The surface we are looking at belongs to a DUF1934 domain-containing protein from Bombilactobacillus. It is built from strands and their connecting loops, with a stretch of aromatic and aliphatic side chains bordered by polar and acidic ones.

The target sequence: MERNAQNVQVHLKTQVVQDGEINNYHVDQAGEVVRLGDKLYIRYQEAPAEQENENVKVIVKIDSDNQISIKRKVGNNLTTNMVFNQLAEQNFDYQTAFGALKLVSRTKKLNVLVAKAPFSGQIDLDYSLHSGDNLIGDYKLQLIFS

The starting design, a helical minibinder of 73 residues: DEEERLLRRFRRMYKIVKEVLRRYRRRRRRRGRKRSEAELIVALAEDVFYFLFGFPLSPSQIKKAEKIVKKML

Predicted complex (target, then binder):
Amino acid sequence: MERNAQNVQVHLKTQVVQDGEINNYHVDQAGEVVRLGDKLYIRYQEAPAEQENENVKVIVKIDSDNQISIKRKVGNNLTTNMVFNQLAEQNFDYQTAFGALKLVSRTKKLNVLVAKAPFSGQIDLDYSLHSGDNLIGDYKLQLIFS
Amino acid sequence: DEEERLLRRFRRMYKIVKEVLRRYRRRRRRRGRKRSEAELIVALAEDVFYFLFGFPLSPSQIKKAEKIVKKML
């Protein structure tokens, strides 16, 4: 089992569709990829706002061809672990300072490609989020590391 | 424009999170200083806006947020 972390650049794009409005978000950050057994972990931090000392730490775990998780940690206290499984809905709690928001993810597409030479990878994830009967939005996420 | 788009996003967020805020207020009803509904909505938005809409609030949007939320209420 390899323990070596490799330095990579992480490019993340997310398209969010809500009520016909399209919004796009992107992140471009240095990060690491760690291989443990047959799992890959992509770690990066979102840049803090200019006045904040706390970063948001993100870990993307590639579990299998059908499942990834995205763990988002703010400071030392607020952790949300989102799970996306192509075969089944996943329930999770989004942790806020005011209590947990109970959500459901529905994965429409999950594609993962990892290349060895040069080492790089791409995750394409299409999903929707729901709160009870409410559709929050449709999301198209692409993460590239190289 | 930016203000109108932000107002629509706050309305959508509030629809999704108002049960969380209701429960929070019930637990906190004996506290001394009582935050207004607008103050709570802005504080929650700083936490969840990225997650719900794919991007965080900018410093400019935060400065405008309480005024915008008061129009919503």

At the outset, the binder's first two helices met around the target's loop residue F98. The second helix also lay against the target's strands, while arginines on the first reached the target's D19, E21 and N23. Every structure and every effect on binding described here was predicted by computer, not measured.

Each variant was made from the working design, meaning the best one so far, and compared with it. Replacements always refer to binder residues.

## Variant 1: L40→M + F51→M

We begin on the second helix, where L40 rested on the target's F98, and F51 sat among the target's M82, F92, Y94, L103 and L129. The variant ranked far worse and could not be placed reliably on the target. A flexible methionine may have filled that hydrophobic pocket less well than a flat ring.

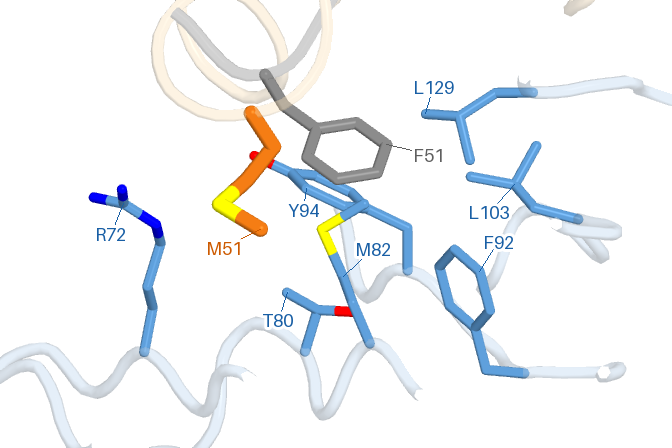
F51→M among target residues including M82, F92, Y94, L103 and L129, with the old side chain gray, the new one orange and the target's residues blue. The close-ups each come from a single predicted structure, whose polar contacts are dashed; a bond that most other predictions lack is treated as absent in the text.

## Variant 2: L40→M + I62→K

The same replacement beside the target's F98 now came with one at I62, a third-helix residue with no steady partner on the target. This brought a predicted gain, and both replacements entered the working design. M40 kept the contact with F98, binder L21 joined it, and K62 packed against and hydrogen-bonded to the target's Q51. That new polar contact may have helped. Since methionine was acceptable at 40, F51→M became the likelier cause of the previous loss.

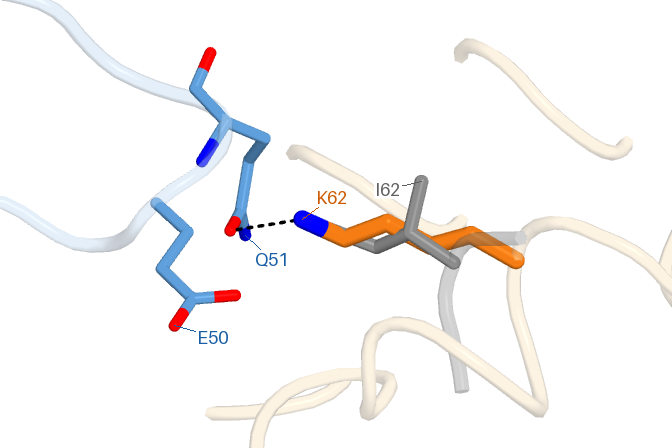
I62→K beside the target's E50 and Q51.

## Variant 3: R9→E + D47→L

On the first helix, R9 hydrogen-bonded to the target's N23. On the second, D47 touched the target's T96 and made hydrogen bonds with its Y94 and the backbone of its A97. The predicted loss was large, and no dependable binding arrangement emerged. A leucine side chain cannot hydrogen-bond to that loop, and a glutamate at 9 may have been repelled by nearby target acids.

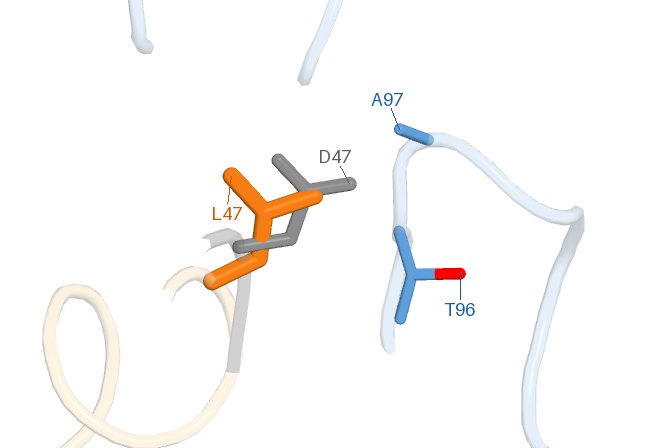
D47→L next to the target's T96 and A97.

## Variant 4: R12→E + R23→H

Both arginines lay on the first helix. R12 formed a salt bridge with the target's D19 and also contacted its Q18 and the backbone of I136, while R23 only grazed the target's A100. This pair ranked much worse. Neither new residue held a steady contact, and placing a negative charge opposite D19 seemed the more likely problem.

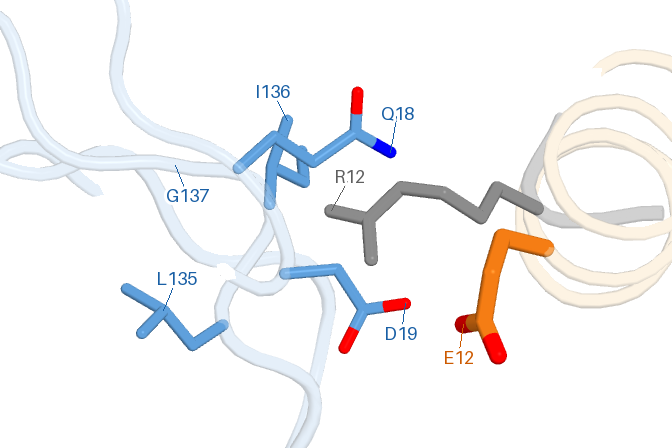
R12→E near the target's Q18, D19 and I136.

## Variant 5: K15→E + F53→L

K15, on the first helix, scarcely reached the target's N134, and F53, at the end of the second, leaned on the target's Q18. A large predicted loss followed. E15 stayed at the fringe, while L53 left Q18 and only brushed the target's V16 and N23. Perhaps leucine lacked the reach of the ring, although the charge reversal could also have mattered.

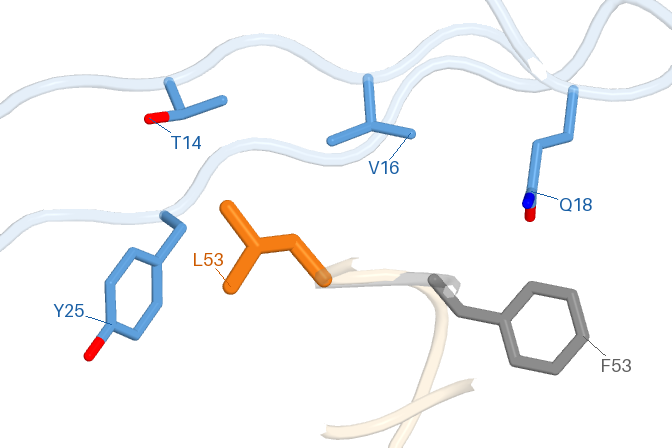
F53→L with the target's T14, V16, Q18 and Y25.

## Variant 6: R12→Q + G54→Y

Here R12, the partner of the target's D19, changed along with G54, a loop residue in faint contact with the target's V16 and Y25. The ranking hardly moved, and the working design stayed. Y54 settled against the target's T14, V16, Y25 and Y139, while Q12 gave up the salt bridge. The two effects may have cancelled, or both may have been small.

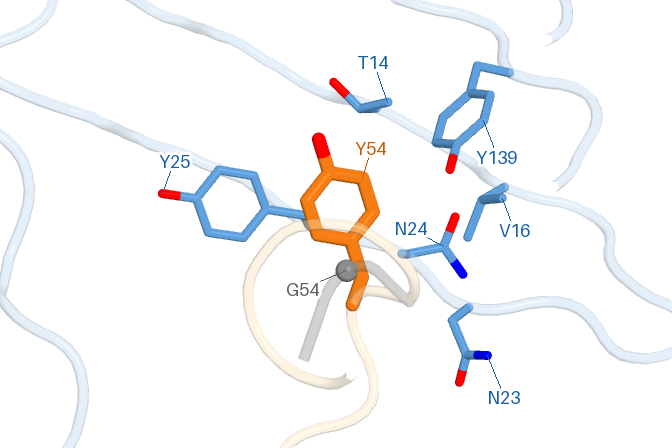
G54→Y with the target's T14, V16, Y25 and Y139.

## Variant 7: M40→T + Y50→H

Back on the second helix, M40 touched the target's F98, and Y50 lay against the target's Y25 and R72. The variant ranked worse. T40 still reached F98, though binder L21 no longer did, and H50 kept only a glancing contact with the target's A49. Thinner packing at either site could explain the result.

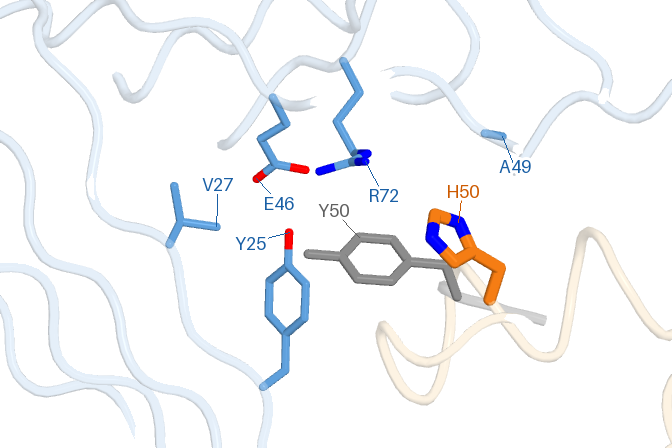
Y50→H near the target's Y25, E46, A49 and R72.

## Variant 8: Y24→R + F51→L

This variant exchanged two aromatic residues: Y24, which met the target's F98 from the first helix, and F51, in the pocket by the target's Y94. It ranked far worse, with no trustworthy model of the complex. Leucine, like methionine, may have been a poor substitute for the pocket ring, but a charge beside F98 was a second suspect.

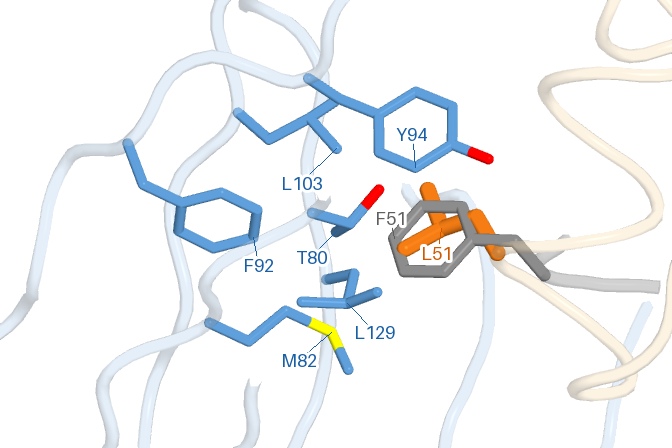
F51→L among the target's M82, F92, Y94, L103 and L129.

## Variant 9: R9→H + Y50→K

Recall that R9 hydrogen-bonded to the target's N23, and Y50 rested on the target's Y25 and R72. The outcome was a predicted gain, and this became the working design. H9 made only light contacts, but K50 kept the packing on Y25 and added a salt bridge to the target's E46. Lysine plausibly suited both neighbours, offering a hydrocarbon stem to the ring and a charged tip to the acid, though it was never tested alone.

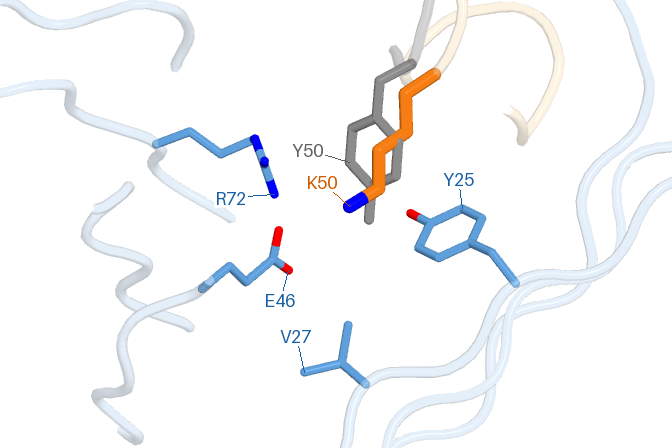
Y50→K with the target's Y25, V27, E46 and R72.

## Variant 10: E46→S + F55→L

The binder's own E46, on the second helix, just reached the target's Q51, and its loop residue F55 lay on the target's N23. The predicted loss was large. S46 had no steady partner, L55 still met N23, and binder D47 and F51 each lost part of their hold. The local changes looked too modest to explain so much.

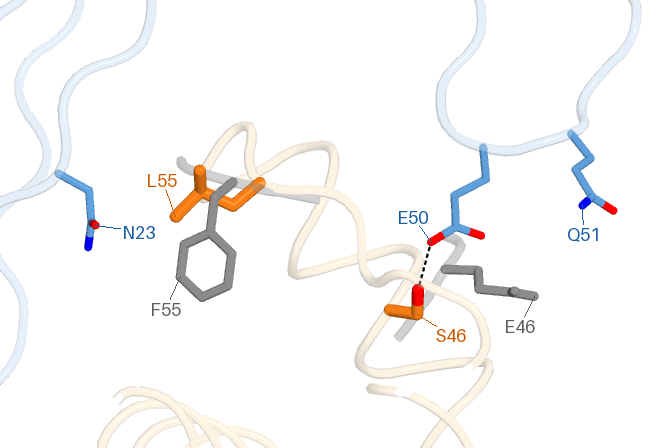
F55→L and E46→S with the target's N23, E50 and Q51.

## Variant 11: K50→R + G54→S

K50 spanned the target's Y25 and E46, while G54 skimmed the target's V16, N24 and Y25. Replacing them produced a predicted loss. S54 gained packing on V16 and a hydrogen bond from its backbone to Y25, but R50 traded both of lysine's contacts for a hydrogen bond to the backbone of the target's A47. Positive charge alone may not have been enough at 50.

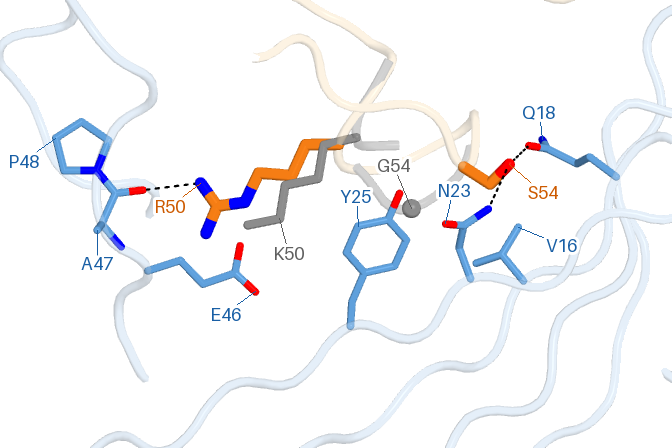
K50→R and G54→S near the target's V16, Y25, E46 and A47.

## Variant 12: V48→A + K62→G

V48, on the second helix, pressed against the target's Y94, and K62 by now touched the target's E50 and Q51 only lightly. The variant ranked much worse. A48 still met Y94, G62 had no steady contact, and binder D47 and F51 both lost contacts. A smaller residue at 48 may have loosened the central packing, or glycine may have destabilized the third helix.

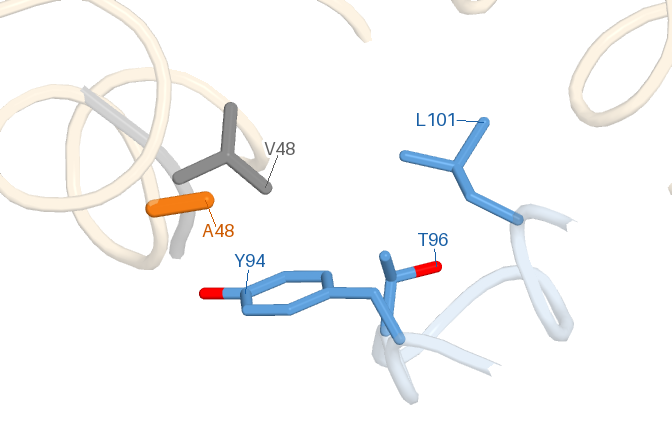
V48→A beside the target's Y94, T96 and L101.

## Variant 13: L21→M + L52→K

L21 reached the target's F98 from the first helix. L52, on the second, lay against the target's I136 while its backbone hydrogen-bonded to the target's Q18 and Y139. There was a large predicted loss, and the binder's placement became uncertain. Burying a charge at 52 was the likelier cause, given how mild the other replacement was.

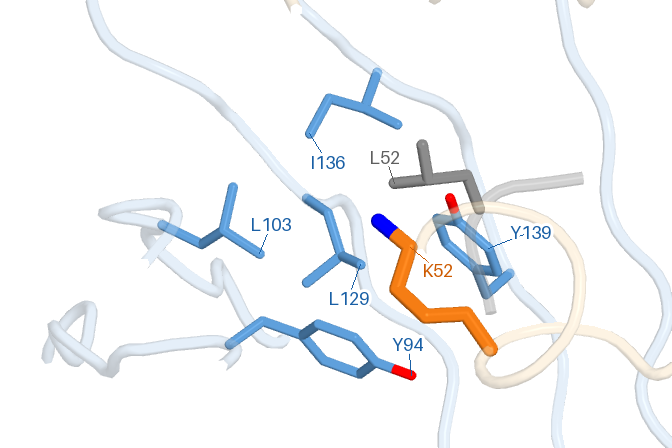
L52→K, with the variant laid onto the earlier design's pose, among the target's Y94, L103, L129, I136 and Y139.

## Variant 14: R35→K + L44→Q

R35, in a binder loop, grazed the target's F98, whereas L44, on the second helix, packed against both that ring and the target's T96. This one ranked worse. K35 made no steady contact, while Q44 kept both partners and even added a hydrogen bond to the backbone of the target's A97. That bond may not have repaid the cost of putting an amide in a hydrophobic spot.

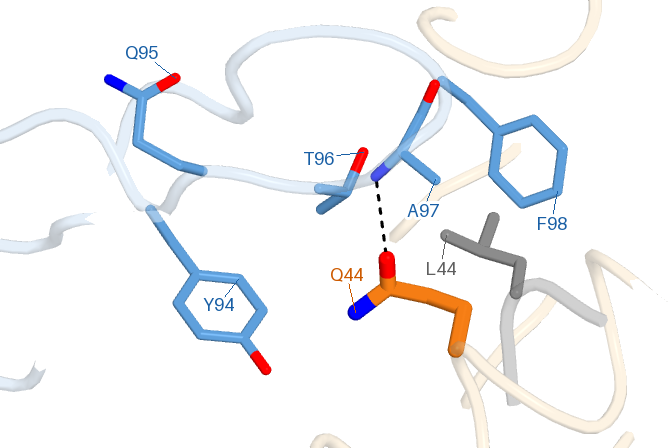
L44→Q alongside the target's T96, A97 and F98.

## Variant 15: R12→L + F51→Y

At this stage R12 formed salt bridges with the target's D19 and E21, and F51 still occupied its pocket. The result was a predicted loss. L12 touched the target's Q18 but lost both bridges, and Y51 exchanged its pocket contacts for the target's R72. That shift suggested the pocket had no good place for a hydroxyl group.

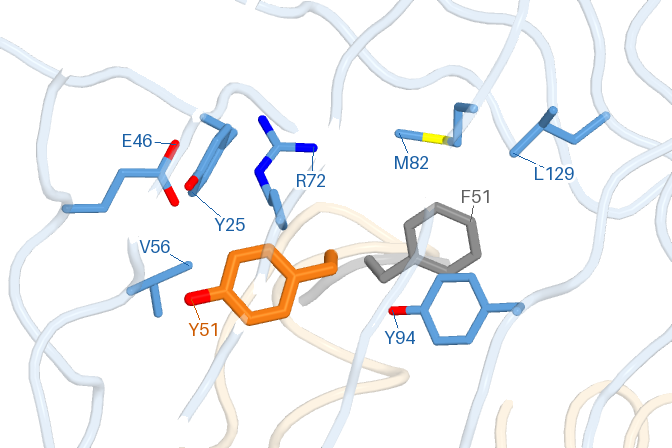
F51→Y with the target's R72, M82, Y94 and L129.

## Variant 16: L44→V + L52→R

Consider two leucines of the second helix: L44, against the target's T96 and F98, and L52, against the target's I136. With both replaced, the design ranked far worse and had no reliable position on the target. As with lysine, a charge at 52 was probably unwelcome, and valine, shorter and less suited to helices, may have added to the cost.

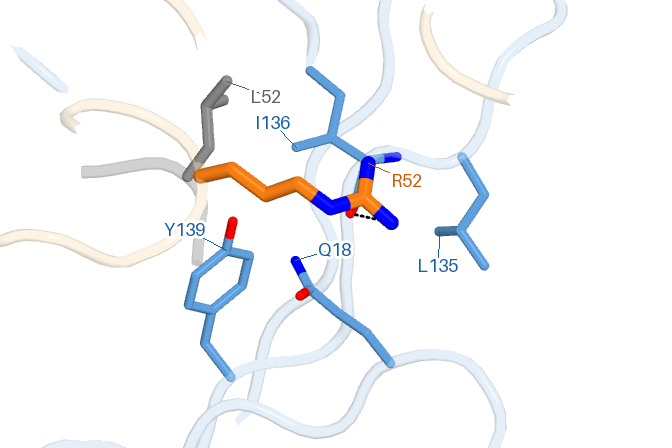
L52→R near the target's Q18, L135, I136 and Y139.

## Variant 17: L7→A + E46→V

L7, on the first helix, had no steady target contact, and binder E46 only brushed the target's Q51. The pair gave a large predicted loss. A7 stayed off the interface, V46 grazed the target's E52, and binder R12 and D47 lost some contacts. The replaced residues' own contacts did not explain this, though the binder's fold may have suffered.

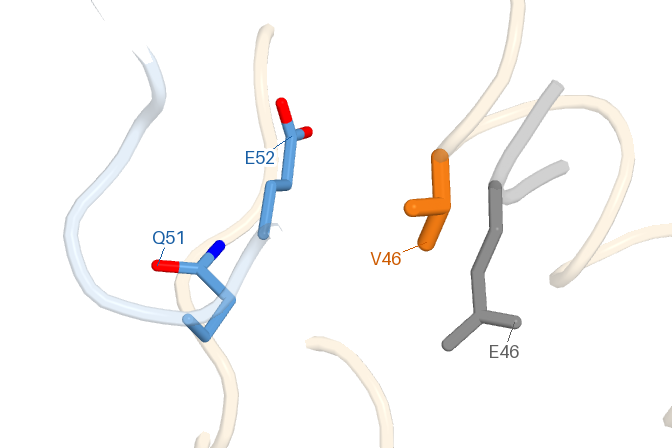
E46→V beside the target's Q51 and E52.

## Variant 18: R12→Q + E46→L

Two charges were removed here: R12, paired with the target's D19 and E21, and binder E46, at the edge of the target's Q51. The ranking was essentially unchanged, and neither replacement was kept. Q12 hydrogen-bonded to the target's Q18 and D19, and L46 had no steady partner. Hydrogen bonds apparently could stand in for the salt bridges, and the acid at 46 seemed dispensable. Leucine favors helices more than serine or valine does, which might account for the contrast with those variants.

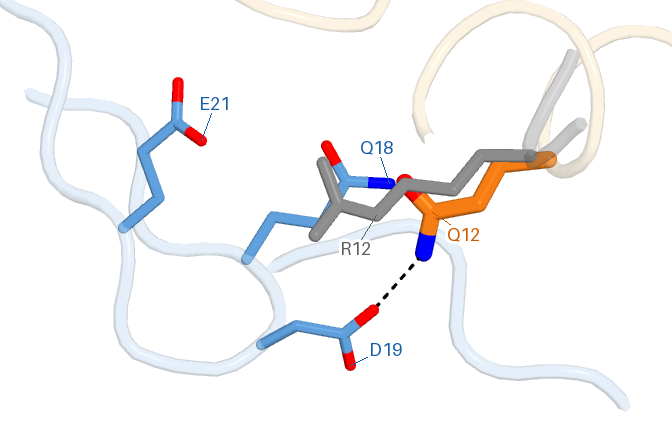
R12→Q with the target's Q18, D19 and E21.

## Variant 19: R5→E + D47→E

R5, early in the first helix, made a salt bridge to the target's E21 and a hydrogen bond to its N23. D47 engaged the target's Y94, T96 and A97. This variant ranked about level, leaving the working design in place. E5 lost its contacts, but E47 still touched T96 and hydrogen-bonded to the A97 backbone, suggesting that either acid could serve there.

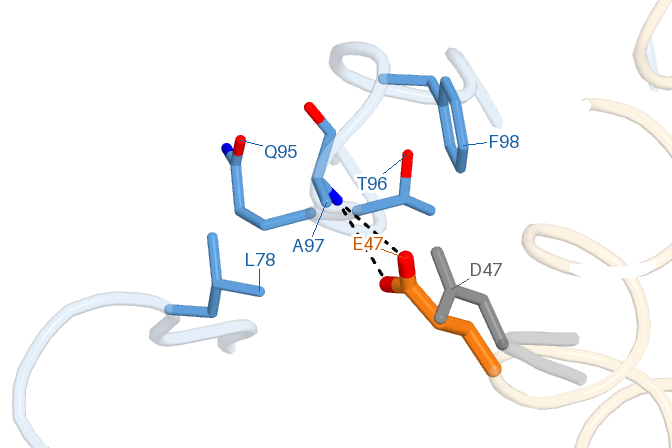
D47→E next to the target's T96, A97 and F98.

## What the predictions favored

The best design overall was variant 9, carrying R9→H + L40→M + Y50→K + I62→K. It ranked far better than the start, with a confidently modelled interface.

Its sequence: DEEERLLRHFRRMYKIVKEVLRRYRRRRRRRGRKRSEAEMIVALAEDVFKFLFGFPLSPSQKKKAEKIVKKML

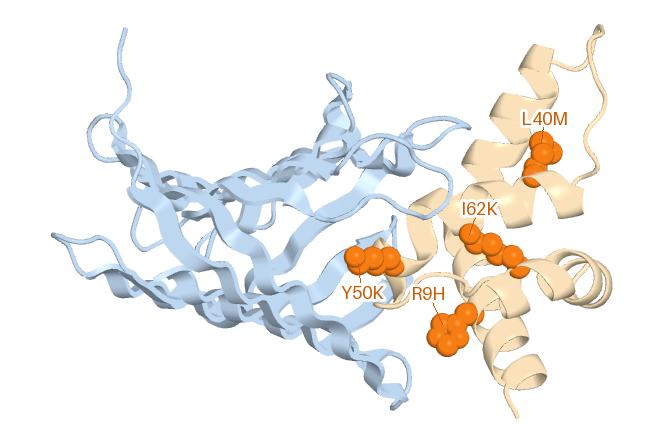
The whole final complex, with the target pale blue, the binder pale orange and the side chains that differ from the start as orange spheres.

So what did this target want? Replacements always came in pairs, so the lessons for single positions are inferences. The predictions favored a hydrophobic centre, with phenylalanine at binder position 51 in the pocket formed by the target's M82, F92, Y94, L103 and L129, leucine at 52 against the target's I136, and valine at 48 on Y94. They also favored enclosing the target's F98 in largely nonpolar side chains, supplied by binder V20, L21, Y24, M40, A43 and L44.

Around that centre, the preferred designs had an acid at 47 for the target's A97 backbone, lysine at 50 for the target's Y25 and E46, and arginine or glutamine at 12 facing the target's D19. They also kept phenylalanines at 53 and 55 and lysine at 62.

The predictions argued against positive charge at 52, negative charge at 12, a nonpolar residue at 47, and even close relatives of phenylalanine at 51. Shrinking hydrophobic side chains or putting poor helix formers into the helices also accompanied predicted losses, even at positions that hardly touched the target.